# Designing a minibinder against an EthD family reductase

This site on an EthD family reductase from Gammaproteobacteria poses a problem of mixed chemistry. Its strands and nearby loops place hydrophobic side chains among polar ones, so a binder must cover the former while supplying hydrogen-bond partners for the latter.

Target sequence: MSVILYVSYTGTAQDRFDREYYSHKHVPMVIEAWKACGLVSAQALYPLSLDENQPGTVAICECVFRDEAALEAALSAPGTPALVADVPNFTDLAGQHHRGAPL

Starting 64-residue minibinder: EKEKKFKLYDASPEVKAIYKGLTEKNPEVLERLDENGVVRARLAIYRDKKTGELIFRMREIPKQ

Backbone model:
């Protein structure tokens, strides 16, 4: 049974989030680091609009894994620290991890 | 068009607070666009009216 990891960034229109870098540099790094661990796909999504003052989801990445063991392996993979270290290159916001179960 | 729904089972109170007040009729919407600016994925985030649980509904739109 596949499992989903969502990585979300919460903020407003005033928070820095470099969409071009995230989509074309960071997410490809995620795929390269996690494909051997059983990552099936990763895709970045962005809001239609952001409020200047009310927090919302600035960006989210959907990461689909073959199974839960694959997700756990990815979180422990040797390439994962480099992904964490790359975050300041596109945002000062903290990423939040969420695991989803199919309905 | 393919649809997937997920229930988050580990959402923190902080995350749940951000999505308070969202409904299936008035969700937070995020999109992925392809290189031509065409929508290829649309994610709706909302609270289930009956259970209050946080729902992520993904709809993927194929090129053809």
């Amino acid at each position: 049974m596949s499992v989903i990891l969502y990585v979300s960034y919460t903020g407003t229109a005033q928070d820095r989030f470099d969409r071009e870098y995230y989509s074309h540099k960071h997410v490809p790094m995620v795929i390269e680091a996690w494909k051997a661990c059983g990552l099936v796909s990763a895709q970045a999504l962005y809001p239609l609009s952001l409020d200047e003052n009310q927090p919302g989801t600035v960006a989210i990445c959907e990461c689909v894994f073959r199974d839960e063991a694959a997700l756990e392996a990815a979180l422990s993979a040797p390439g994962t620290p480099a992904l964490v270290a790359d975050v300041p290159n596109f945002t000062d916001l903290a990423g939040q991890h969420h695991r989803g179960a199919p309905l | 068009e393919k649809e997937k729904k997920f229930k988050l089972y580990d959402a923190s109170p902080e995350v749940k607070a951000i999505y308070k007040g969202l409904t299936e009729k008035n969700p937070e919407v995020l999109e992925r666009l392809d290189e031509n600016g065409v929508v290829r994925a649309r994610l709706a985030i909302y609270r289930d009216k009956k259970t209050g649980e946080l729902i992520f509904r993904m709809r993927e739109i194929p090129k053809q």

All structures and effects described here were computed by modelling, not measured. Each round mutated the incumbent, the best binder up to that point, and was compared with it.

## Round 1

P13E, E28F and L30I came first. Binder P13 had no steady contact, E28 hydrogen-bonded to target T57, including its backbone, and L30 lay against target L45, Y46, P47, T57, A59 and I60.

Predicted affinity fell sharply, and the starting design stayed. F28 touched target T57 without hydrogen bonding, I30 lost target A59, and E13 made no steady contact. Binder K4 also lost its salt bridge to target E62.

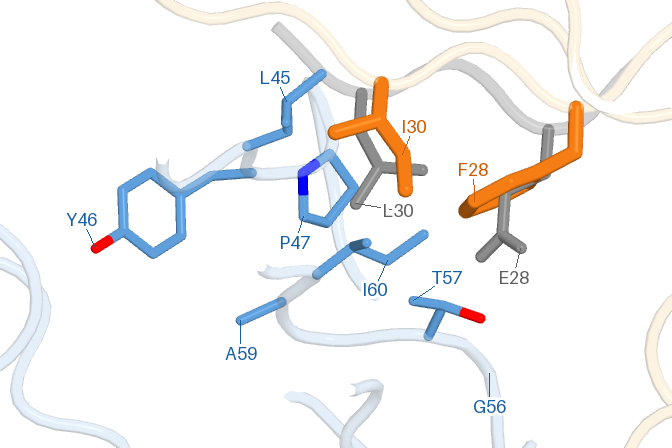
L30I and E28F near target L45, T57 and I60, with old side chains gray, new ones orange and target residues blue. These views use one predicted model apiece and draw its polar contacts as dashes; the description keeps to bonds found in a majority of the models.

## Round 2

E1G and A11M changed loop residues that had no steady target contact.

Predicted affinity was essentially unchanged, and neither was kept. M11 reached target H98, but binder K4 lost its salt bridge, so gains and losses may have cancelled.

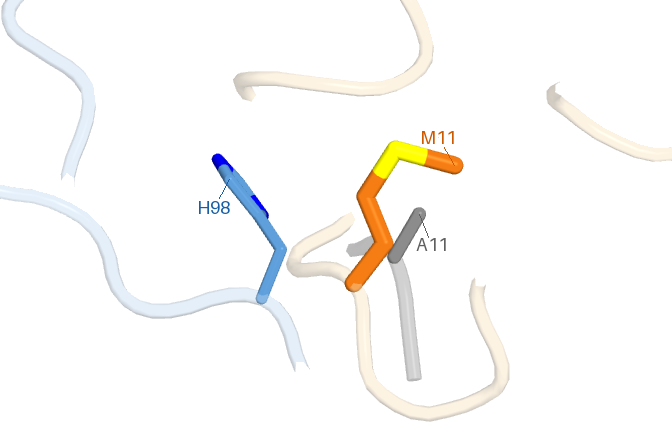
A11M beside target H98.

## Round 3

E28F and L30I were tried without P13E, again replacing the partner of target T57 and the leucine beside it.

The pair was predicted to bind far worse and was dropped, so round 1's loss did not require P13E. F28 touched target P47 and T57, while I30 lost target T57 and A59. Phenylalanine cannot replace a carboxylate's hydrogen bonds, though isoleucine's different branching may also have mattered.

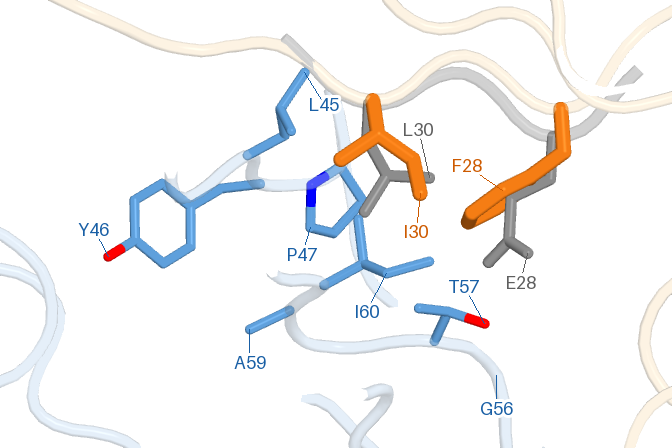
L30I and E28F against target P47, T57 and I60.

## Round 4

K7E, L30R, E31Q and M58Q came together. Binder K7 and E31 made backbone hydrogen bonds to target A101 and Y46, respectively. L30 covered the patch around target L45, and M58 touched target L45 and E62.

The set was expected to reduce affinity greatly and was discarded. No reliable pose emerged, but a charged arginine on that largely hydrophobic patch was a plausible liability.

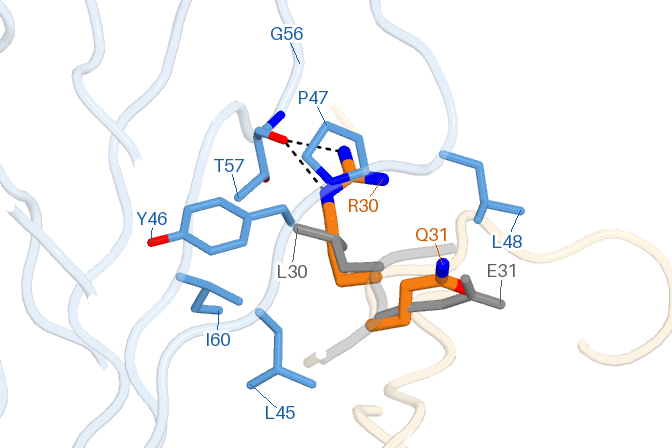
L30R and E31Q near target L45, Y46 and L48.

## Round 5

The mutations were K2R, K4M, E14L and V15E. Binder K2 and E14 lacked steady contacts, K4 formed a salt bridge with target E62, and V15 touched target H98.

Predicted affinity increased, making this the incumbent. In the binder's helix, E15 hydrogen-bonded to target S8 and H98, L14 met target T10 and P55, and I18 gained target P55 and G56. R2 and M4 had no steady contacts in this model, and binder Y9 and Y19 lost hydrogen bonds. A better match between helix and target probably contributed, though no mutation was isolated.

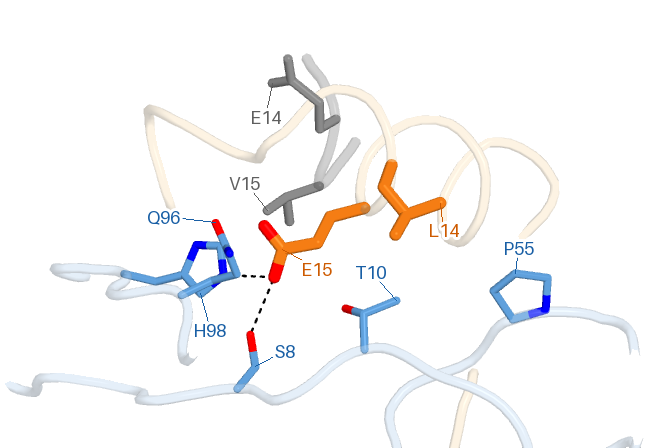
V15E and E14L among target S8, T10, P55 and H98.

## Round 6

A11M returned, now with K25E. Binder A11 only grazed target H98, and K25 had no steady contact.

This design was predicted to bind better and became the incumbent. M11 rested on target H98, E25 made no steady contact, and binder F6 left target I4, A101 and P102. Since A11M brought no gain in round 2, the benefit may have depended on the changed helix or on K25E.

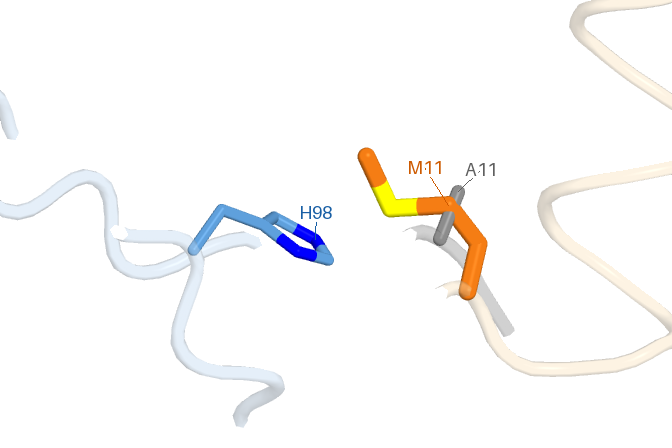
A11M next to target H98.

## Round 7

R2K and K5Y altered the first strand. In the incumbent's model, binder R2 now touched target I4 and formed a salt bridge with target E62, while K5 lay on target L103.

Predicted affinity dropped steeply, and both were rejected. Y5 added a backbone hydrogen bond to target L103, but K2 had no steady contact and binder M11 lost target H98. Arginine's longer reach may have helped position this strand.

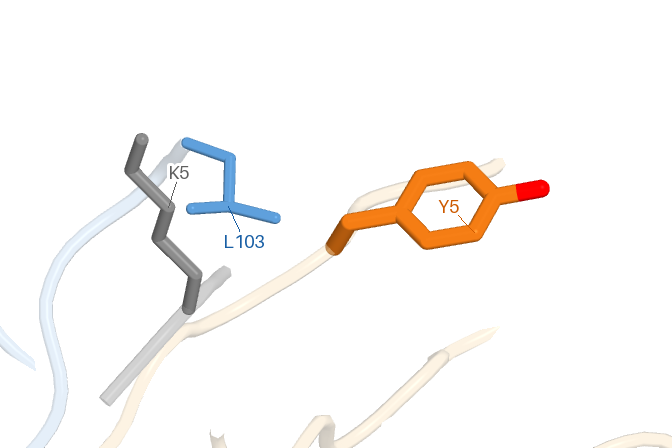
K5Y at target L103, with the old binder laid onto the new pose.

## Round 8

M4Y was paired with M11N. In the incumbent, binder M4 nestled among target I4, Y6, G100, A101 and P102, and M11 covered target H98.

The variant was predicted to bind worse and was set aside. Y4 hydrogen-bonded to target E62 instead of filling methionine's site, and N11 hydrogen-bonded to target H98. These polar contacts apparently did not repay the lost packing.

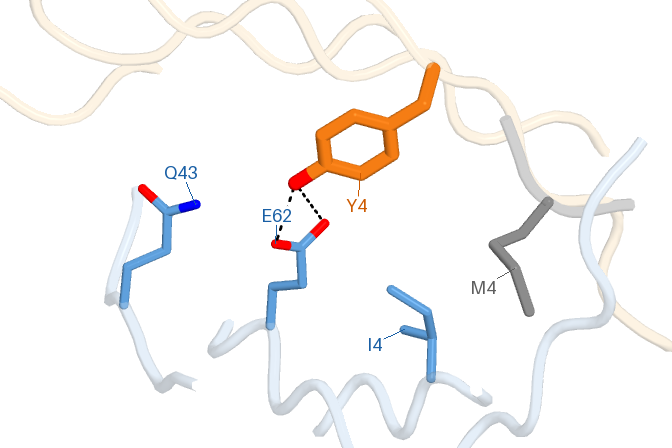
M4Y near target I4, Q43 and E62, with the old binder laid onto the new pose.

## Round 9

E28A, L30A, E31Q and M58Y changed binder residues that gripped target T57, the L45 patch, Y46 and E62, respectively.

A large decrease in predicted affinity ruled them out. The pose was too uncertain to interpret, although the alanines removed both a hydrogen-bonding group and hydrophobic bulk.

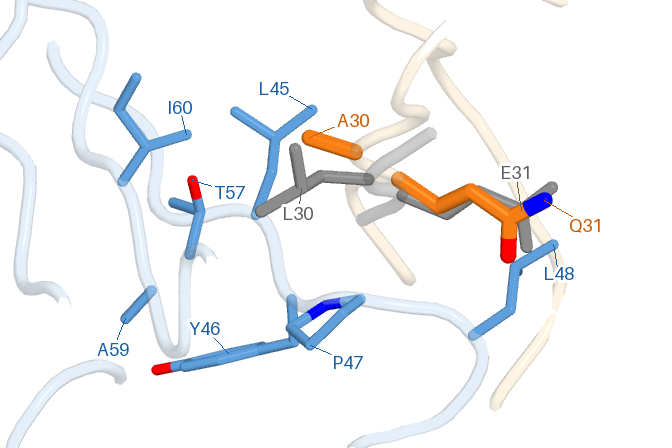
L30A and E31Q near target L45, Y46 and L48, with the variant laid onto the earlier pose.

## Round 10

R2L, S12I, E15D and L30F followed. Binder R2 paired with target E62, S12 brushed target Q96, E15 bonded to target S8 and H98, and L30 covered the L45 patch.

The combination was expected to reduce affinity and was not kept. L2 lost the salt bridge, I12 added little, and D15, probably too short, lost its hydrogen bonds. F30 retained most of leucine's contacts, but binder E28 stopped bonding to target T57, perhaps displaced by the ring.

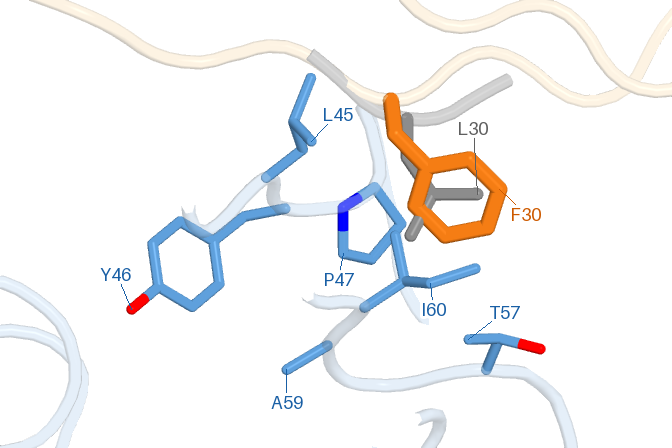
L30F over target L45, P47, T57 and I60.

## Round 11

R2K, M4K and E15V restored starting residues where the incumbent engaged target E62, the hollow beside target I4, and target S8 and H98, respectively.

Predicted binding weakened greatly, so the incumbent stood. K4 took over the salt bridge but vacated the hollow, K2 lost contact, and V15 touched target H98 without hydrogen bonding. The salt bridge alone seemed a poor exchange.

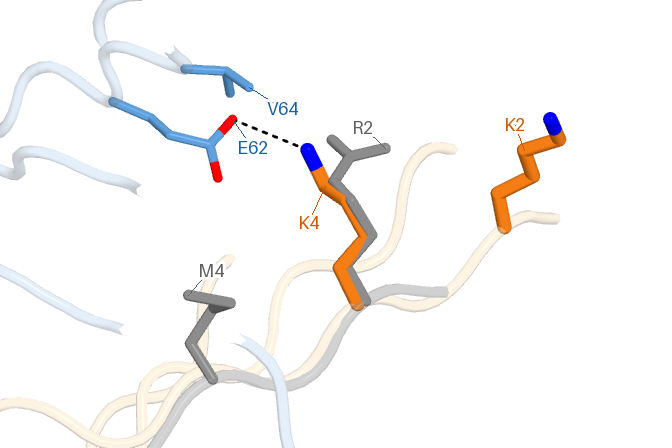
M4K and R2K near target E62 and V64, with the old binder laid onto the new pose.

## Round 12

M4F and E28H replaced the methionine beside target I4 and Y6 and the glutamate bonded to target T57.

The pair was predicted to bind much worse and was abandoned. F4 lost target Y6, while H28 kept a hydrogen bond to T57 but lost the one to its backbone. Either rigid ring may have fitted less well than the flexible chain it replaced.

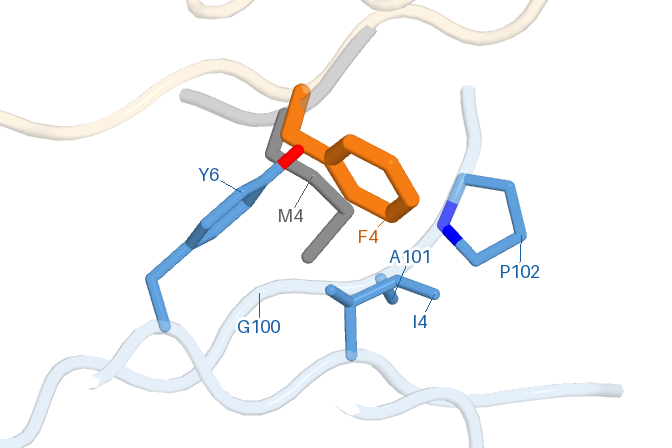
M4F among target I4, Y6, A101 and P102.

## Round 13

F6E, E15D, Y19N and E28H were combined. Binder F6 lay on target Y6, H98 and R99, E15 bonded to target S8 and H98, Y19 skimmed target T57, and E28 bonded to it.

Predicted affinity decreased greatly, and nothing was retained. Without a dependable pose, the cause remained unresolved.

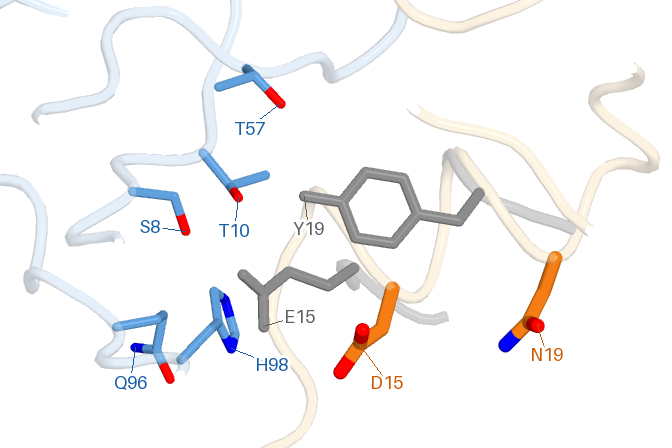
E15D and Y19N near target S8, T57 and H98, with the variant laid onto the earlier pose.

## Round 14

This round made K5F, E31W, R32Y and R42V. Binder K5 touched target L103, E31 met target Y46 and L48, R32 hydrogen-bonded to target Q43, and R42 grazed target L45.

These mutations were expected to reduce affinity severely and were dropped. The model found no trustworthy arrangement, and replacing so many charged residues may have disturbed the binder's own sheet.

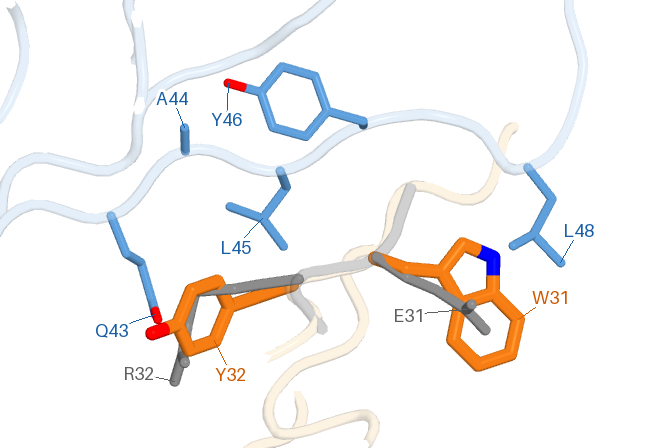
E31W and R32Y near target Q43, Y46 and L48.

## Round 15

M4F, L14F, E31D and A41F came next. Binder M4 filled the hollow at target I4, L14 touched target T10, E31 paired with target Y46, and A41 brushed target Q43 and L45.

Far weaker binding was predicted, leaving the incumbent in place. Crowding by the rings was possible, but the pose was too doubtful to show it.

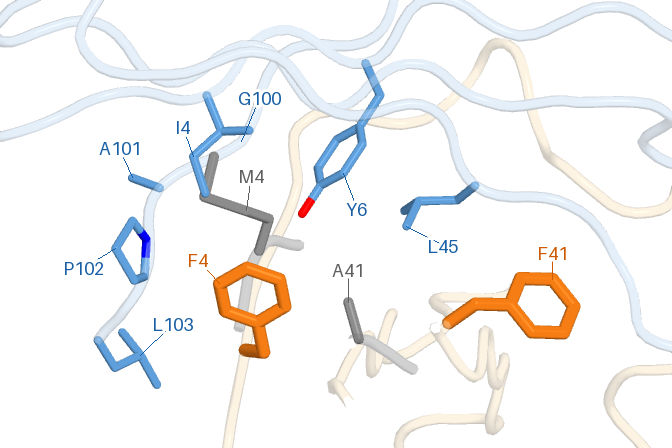
M4F and A41F near target I4, Y6 and L45.

## Round 16

The mutations were M11A, E15D, I18M and L43R. Binder M11 and E15 engaged target H98, I18 touched target T10, P55 and G56, and L43 covered target Y6 and I60.

Predicted affinity was much lower, and the set was rejected. A11 hardly reached H98, D15 again lacked hydrogen bonds, and M18 kept only T10. R43 left its hydrophobic partners for target L45 and a salt bridge with E62, which probably could not offset those losses.

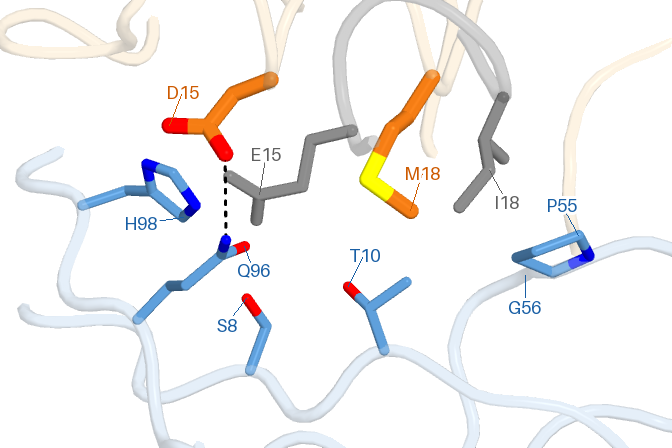
E15D and I18M near target S8, T10, P55 and H98.

## Round 17

E15N and I18T altered helix residues facing target S8, H98 and T10, while L30I and E31M altered strand residues facing target L45, Y46 and L48.

The variant was predicted to bind far worse and was discarded. Both contact regions had changed, and no credible pose was available to separate their effects.

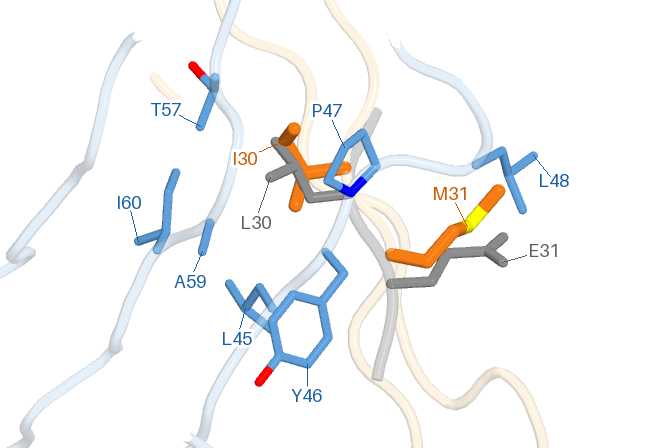
L30I and E31M beside target L45, Y46 and L48.

## Round 18

V38E, A44N and E53D changed binder strand residues with no steady target contact.

The set was expected to enhance affinity and became the incumbent. The new residues made no steady contacts either, and binder L30 lost target A59. The contacts did not explain the gain, which may have involved the binder's fold or charge.

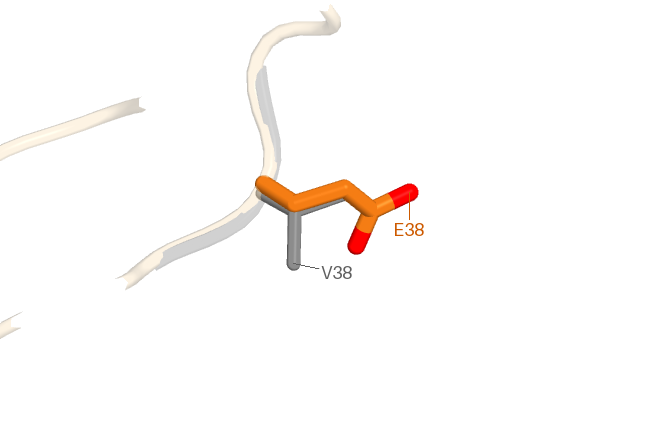
V38E, with no target residue close enough to be drawn.

## Round 19

M4F and L14S replaced the binder's methionine in the hollow at target I4 and its leucine on target T10 and P55.

Predicted affinity fell substantially, and neither was kept. F4 lost target G100 and A101, S14 made no steady contact, and binder E15 lost its hydrogen bond to target S8. Leucine may have helped seat the helix, though M4F confounded that reading.

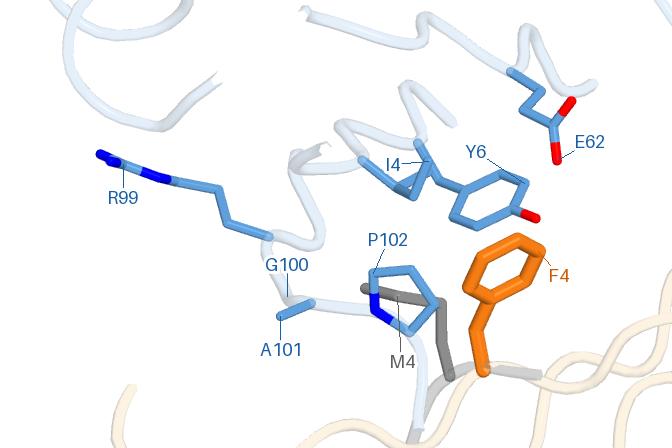
M4F near target I4, Y6 and P102.

## The resulting design

The round 18 design was best overall, with a confidently modelled interface and far better predicted binding than the start. It carried K2R, K4M, A11M, E14L, V15E, K25E, V38E, A44N and E53D.

Final sequence: EREMKFKLYDMSPLEKAIYKGLTEENPEVLERLDENGEVRARLNIYRDKKTGDLIFRMREIPKQ

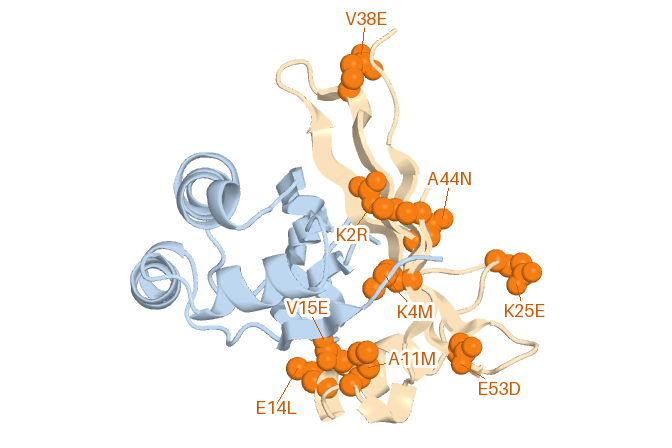
The final complex, with the target pale blue, the binder pale orange and side chains that differ from the start as orange spheres.

## What this target wants

Since mutations always came in groups, preferences at single positions were inferences. The predictions favored a binder strand with E28 hydrogen-bonding to target T57, L30 covering the L45 patch, and the backbone of E31 pairing with target Y46. Nearby, binder L43 and F56 supplied hydrophobic cover for target Y6 and I60, and R32 bonded to target Q43.

On the binder's first strand, they favored R2 against target E62, flexible M4 among target I4, Y6 and G100 to P102, and aromatic F6 by target Y6 and H98. In and beside the helix, they favored hydrophobic M11 on target H98, L14 and I18 on target T10 and P55, and a full-length glutamate at 15 reaching target S8 and H98.

The predictions argued against sets that put rings at binder position 4, shortened E15, or replaced E28 or L30. Giving up hydrophobic packing for a new salt bridge or hydrogen bond also went with weaker predicted binding.